Q: The target is a K Homology domain-containing protein from unclassified Methanosarcinales: MLRVADVINAIGRGFSPENAFLLLDDESLLFDVISIAHLTPKTLKRIKGRVIGRNGRTRRVIEDVTGVKISVYGKSIGIIGYPHQAIAAHDAIEMLINGSPHSAVYSFLEKKQRAEERFFFADDKRR

The starting minibinder is: MTKEELKEKLRLVWKNGKLPPELEKFLKENGVSVEEIEKFVAFVKANNSELVEFLKEKEKEEKQ

This is the structural model for those sequences.
Amino acid sequence: MLRVADVINAIGRGFSPENAFLLLDDESLLFDVISIAHLTPKTLKRIKGRVIGRNGRTRRVIEDVTGVKISVYGKSIGIIGYPHQAIAAHDAIEMLINGSPHSAVYSFLEKKQRAEERFFFADDKRR
Amino acid sequence: MTKEELKEKLRLVWKNGKLPPELEKFLKENGVSVEEIEKFVAFVKANNSELVEFLKEKEKEEKQ
Repeated sequence: MLRVADVINAIGRGFSPENAFLLLDDESLLFDVISIAHLTPKTLKRIKGRVIGRNGRTRRVIEDVTGVKISVYGKSIGIIGYPHQAIAAHDAIEMLINGSPHSAVYSFLEKKQRAEERFFFADDKRR
Repeated sequence: MTKEELKEKLRLVWKNGKLPPELEKFLKENGVSVEEIEKFVAFVKANNSELVEFLKEKEKEEKQ
């Protein structure tokens, strides 16, 4: 019952249905939302651009390191993942919101990289 | 409604861009707020190119 609301919220915040349905299938997954509705329209646009990054690079790095799914849509940033990974992704995104350089965020994520249990890394790829 | 039935209905909403009134009622009865439903509908409509196709059935039969 409670998970139905999470699924609807996830889709409404830009997640694909398949990603949102993970919340129904695995009750260990967390759906976390970082609201950026308090930011001015100018700042909101800039923050969304920072979280996504050029060609989606920043979002991809966060997802690859933490194993979460991230959606940037509207006035929020959504995260689906297991609690420890979702906390790491949340912290990284908060750093971006607060103006931290991308290099500092990547260094933070490197320290968190020991959470590599995510199946998203089936093919050993980049670093 | 079972989890699988819910998933199937939501997939159709996502593809069709419309939230049937019966499904909307079900969501409200299961704790989804009006605000949450509105965000869901807005996203689905914005992301659904097939809704545009309903009005172009002359060309539509060739589909995309």

All structures and binding outcomes here are computed, not measured.

Does the binder's L6->F mutant show enhanced affinity over the starting template?

A: No, predicted affinity is comparable, so the template stays. In helix 1, L6 rests against target V4. The larger ring also reaches target L24, and binder F26 meets target V4, without evident benefit.

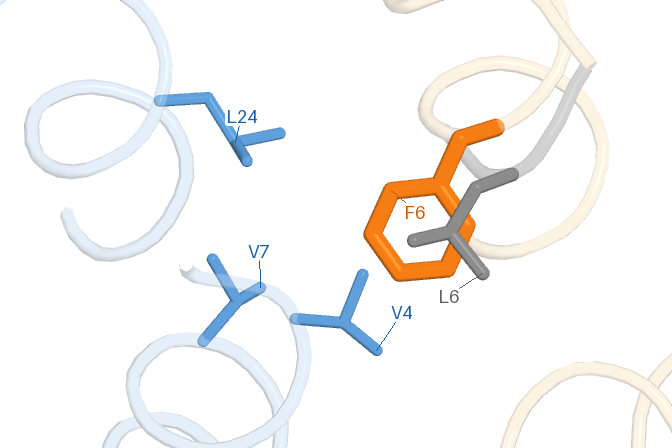
L6->F beside target V4, V7 and L24, with the old side chain gray, the new orange and target residues blue. These views use one predicted model apiece and draw its polar contacts as dashes; only those that persist from model to model count as bonds in the text.

Q: Would you expect K7->D + V32->D to destabilise the complex?

A: Yes, severely, and no reliable binding pose is predicted. Binder K7 lies against target F21 and L24 and forms a salt bridge with D25, while the binder's loop residue V32 covers target V4, A5 and I8. The aspartates probably bring repulsion at the first site and bury charge at the second.

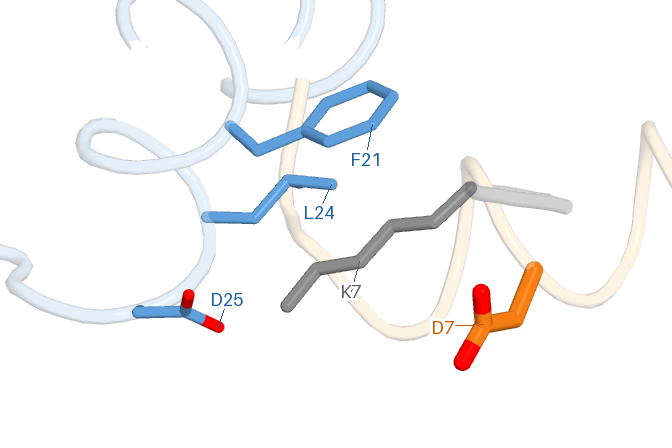
K7->D laid onto the template's pose, near target F21, L24 and D25.

Q: Does R11->V + F40->E give better affinity than the template has?

A: No, predicted affinity is about equal, and neither edit is kept. Valine retains contact with target F21 but loses the salt bridge to E18. In helix 3, glutamate keeps target I8 and trades I11 for a hydrogen bond to N9. The binder shifts, bringing its F26 onto target L2 and its L27 and I37 onto target V4, which may offset the losses.

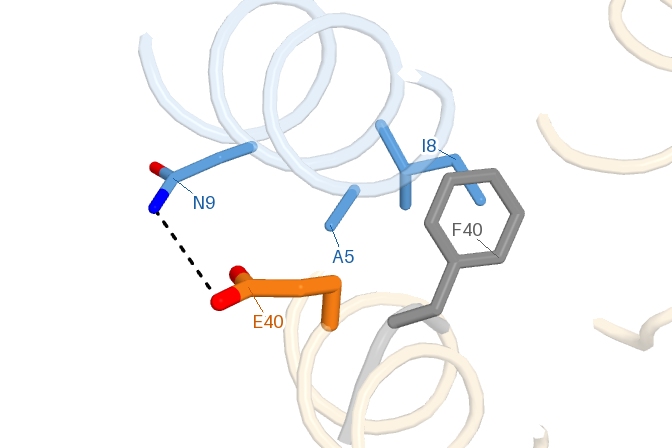
F40->E near target A5, I8 and N9, with the old binder laid onto the new pose.

Q: Is binding preserved with W14->L + F40->Y?

A: No, predicted binding is reduced. In the template, W14 meets target P17, and F40 meets target I8 and I11. Shrinking one side chain and adding a hydroxyl to the other may spoil this nonpolar fit, but the mutant's placement is uncertain.

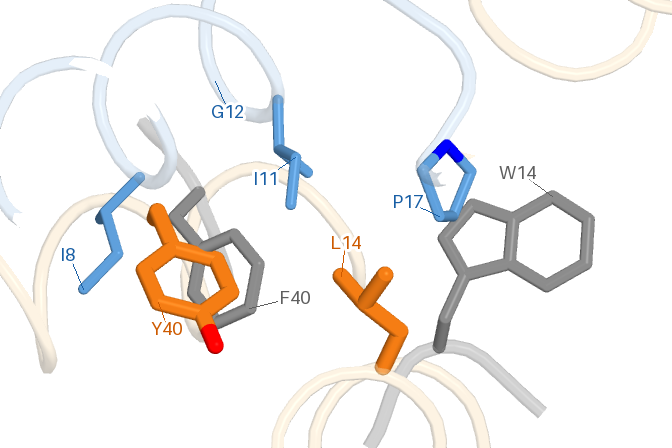
W14->L + F40->Y with target I8, I11, G12 and P17.

Q: Does R11->N + E36->L enhance affinity?

A: No, predicted affinity is diminished, with no dependable pose. The edits remove the groups that form a salt bridge with target E18 and a hydrogen bond with target N9. Either loss could matter.

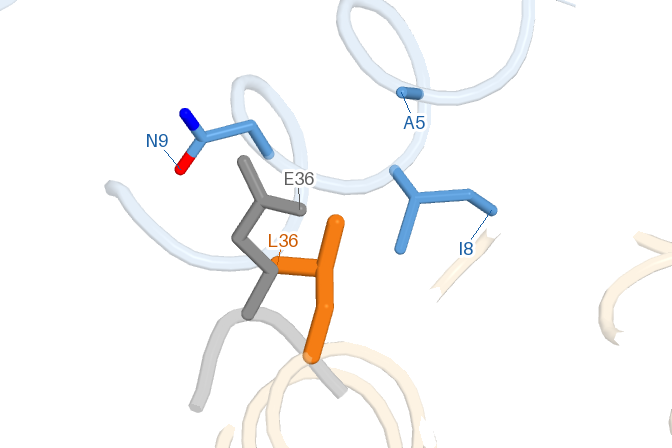
E36->L beside target A5, I8 and N9.

Q: Would you expect F43->A to destabilise the complex?

A: No, it is predicted to be greatly stabilised, and this mutant becomes the template. In helix 3, F43 contacts target I11, G12, G14 and Y73, whereas alanine keeps only G12 and Y73. Glycine leaves the target's backbone exposed, so a small side chain plausibly lets the helix settle more comfortably.

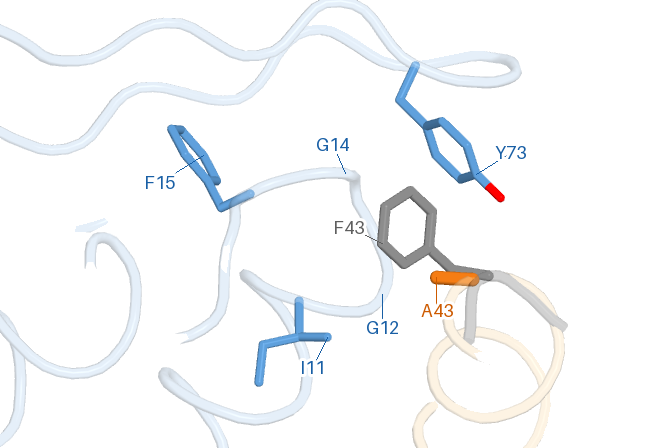
F43->A with target I11, G12, G14, F15 and Y73.

Q: Does W14->M + A46->W improve on the new template's affinity?

A: No, predicted affinity is poorer. Methionine touches target I11 and P17, as W14 now does, and W46 leans on target Y73, which alanine only grazes. The contacts leave the decline unexplained, though a flexible chain may replace a broad ring poorly.

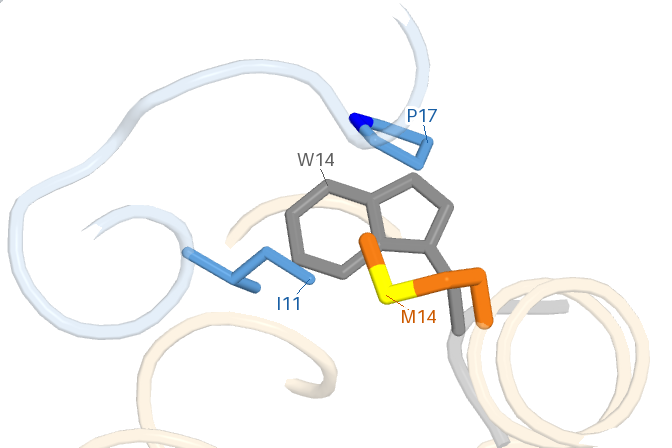
W14->M beside target I11 and P17.

Q: Is binding preserved with L6->F + A42->P?

A: No, predicted binding falls sharply. F6 again adds target L24, and binder K3 gains a salt bridge to target D25, but proline loses alanine's faint touch on target Y73. Since L6->F alone is neutral in the starting design, the likelier cause is proline disrupting helix 3's backbone hydrogen bonds.

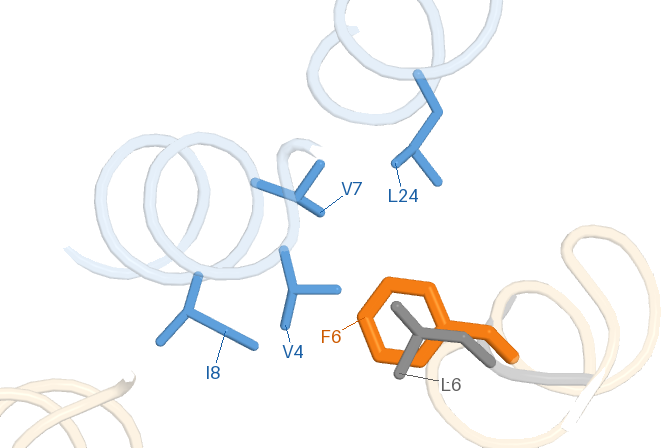
L6->F with target V4, V7, I8 and L24.

Q: Does the W14->I mutant show enhanced affinity?

A: No, modelled affinity is diminished. Isoleucine keeps target P17 but loses I11, and new contacts from binder L6 to target L24 and binder F26 to target V4 do not compensate. Tryptophan's reach seems to matter at this end of helix 1.

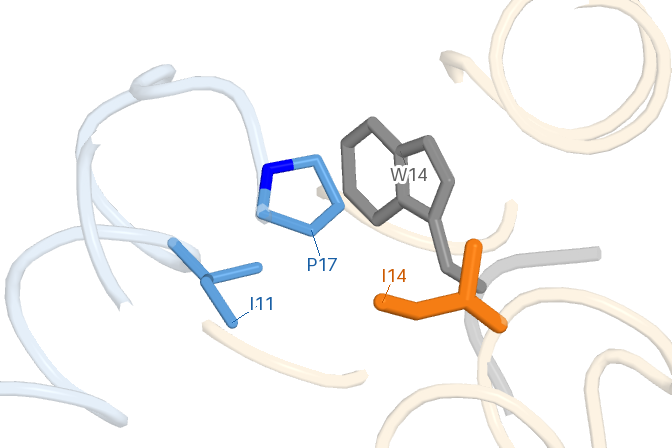
W14->I beside target I11 and P17.

Q: Would F40->M + A43->S destabilise the complex?

A: Yes, a large destabilisation is predicted. The binder shifts, with methionine keeping target I8 but exchanging I11 for A5. Serine loses target Y73 and only brushes G12. Its hydroxyl may suit that close approach poorly, though the edits' effects cannot be separated.

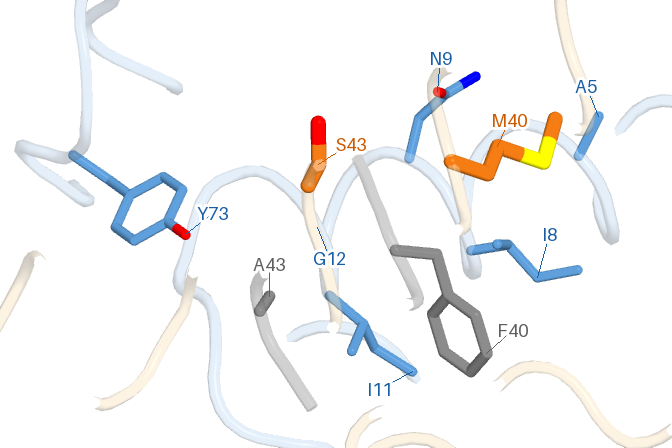
F40->M + A43->S with target A5, I8, N9, I11, G12 and Y73.

Q: Does L6->F + K39->Q give better affinity than the template has?

A: Yes, predicted affinity is better, and both edits join F43->A in the template. Where leucine meets only target V4, the ring also reaches M1, V7 and L24. In helix 3, glutamine settles against target G12 and R13, which lysine scarcely reaches. Removing a positive charge beside arginine plausibly helps, but so may the wider nonpolar contact.

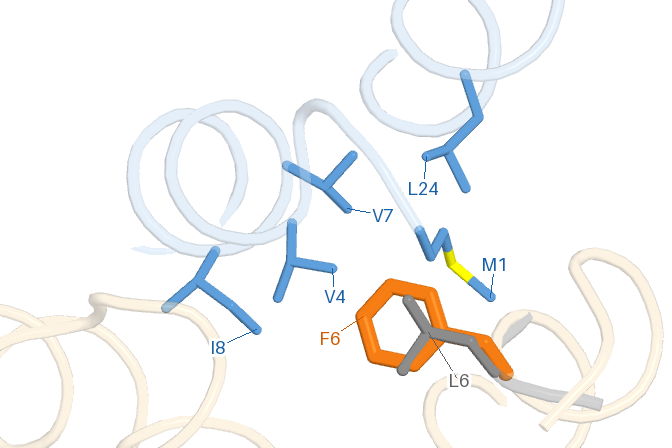
L6->F with target M1, V4, V7, I8 and L24.

Q: Is binding preserved with K3->N + F26->S?

A: No, it is predicted to weaken, and the pose moves. Asparagine, early in helix 1, still touches target L24 but loses lysine's hydrogen bond to that backbone and its salt bridge to target D25. In helix 2, serine gives up a glancing contact with target V4, and losing the ring might also loosen the binder's core.

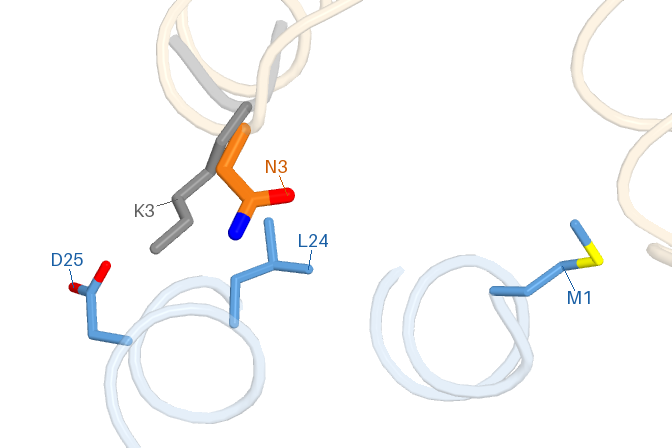
K3->N near target M1, L24 and D25.

Q: Does F6->N + L10->N enhance affinity?

A: No, predicted affinity is greatly diminished, and no trustworthy pose emerges. Binder F6 covers target M1, V4, V7 and L24, while binder L10 covers target I8 and F21. Short polar amides probably cannot replace this hydrophobic face of helix 1.

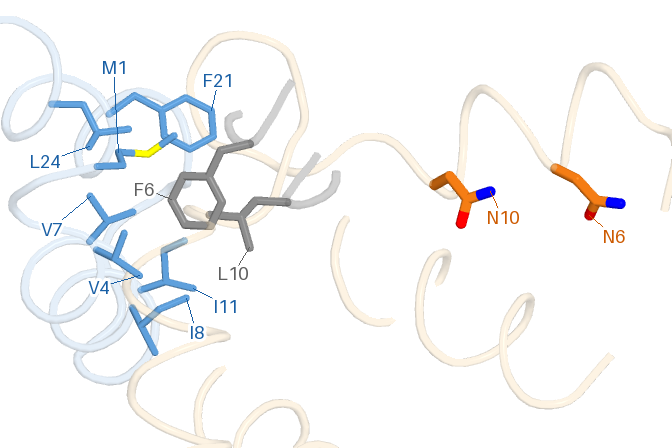
F6->N + L10->N laid onto the template's pose, with target M1, V4, V7, I8, I11, F21 and L24.

Q: Would you expect N30->Q to destabilise the complex?

A: Yes, it is predicted to be less stable. Either amide in helix 2 touches target V4, but the binder shifts and its F6 loses target V7. The extra length may nudge it out of position.

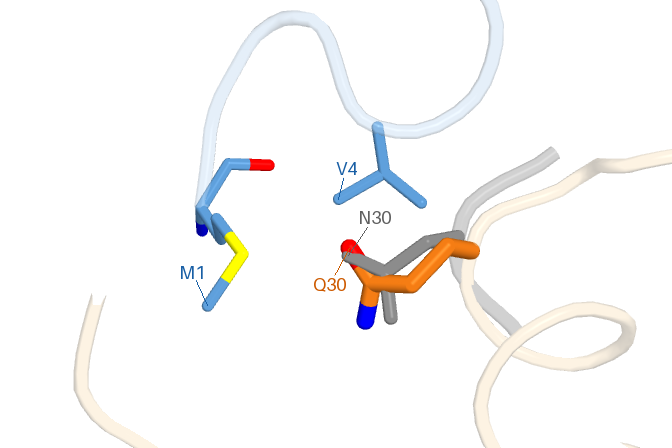
N30->Q beside target M1 and V4.

Q: Does L27->M give better affinity?

A: No, computed affinity is poorer. Both side chains reach target I8 from helix 2. Binder F6 gains target I8 while binder Q39 loses target G12, changes that offer no clear explanation.

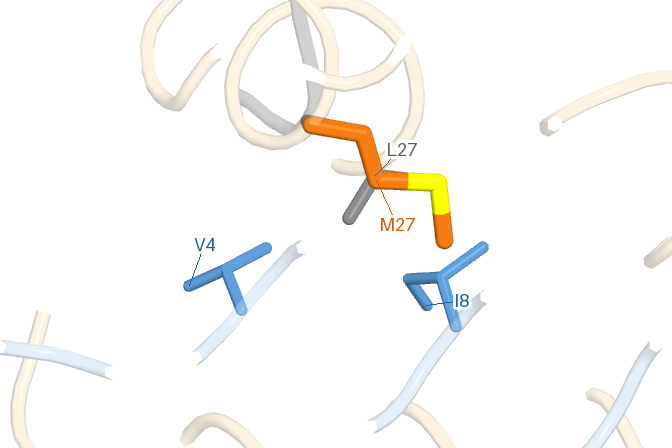
L27->M beside target V4 and I8.

Q: Is binding preserved with A46->P?

A: No, predicted binding is reduced. Alanine's light contact with target Y73 disappears, and although binder E50 gains a salt bridge to target K48, proline probably distorts the end of helix 3.

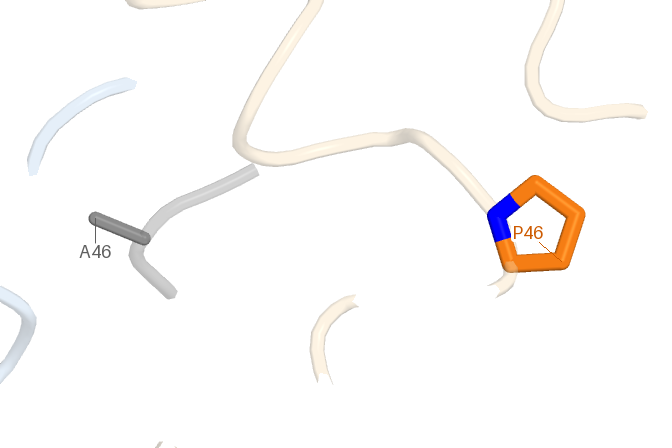
A46->P with the old binder laid onto the new pose and no target residue close enough to draw.

Q: Which design is best overall?

A: The template carrying L6->F + K39->Q + F43->A, predicted to bind far better than the start and with a confidently modelled interface: MTKEEFKEKLRLVWKNGKLPPELEKFLKENGVSVEEIEQFVAAVKANNSELVEFLKEKEKEEKQ

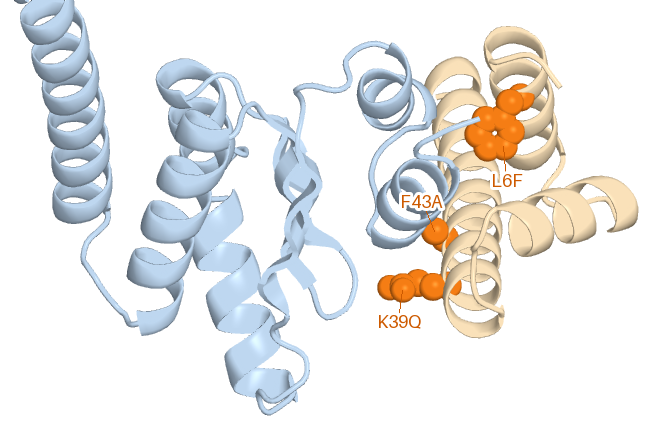
The final complex, with the target pale blue, the binder pale orange and the side chains from L6->F + K39->Q + F43->A as orange spheres.

Q: What does this target want from a binder?

A: The predictions favor a hydrophobic face, made of binder F6, L10, W14, L27, V32 and F40, over target V4, I8, I11, P17, F21 and L24. Position 14 appears to need a broad ring, while the clearest single gain comes from a small alanine at 43, facing target G12 and Y73.

Around that face, the favored design pairs binder K3 and K7 with target D25, binder R11 with target E18, binder E36 with target N9, and the binder's neutral Q39 with target R13. Binder R11 and F40 seem negotiable, since one joint replacement is tolerated in the starting design.

The predictions disfavor prolines in helix 3, methionine at binder position 27 and a longer amide at 30. On the evidence of paired edits, they also disfavor aspartates at 7 and 32 and polar side chains at 6 and 10.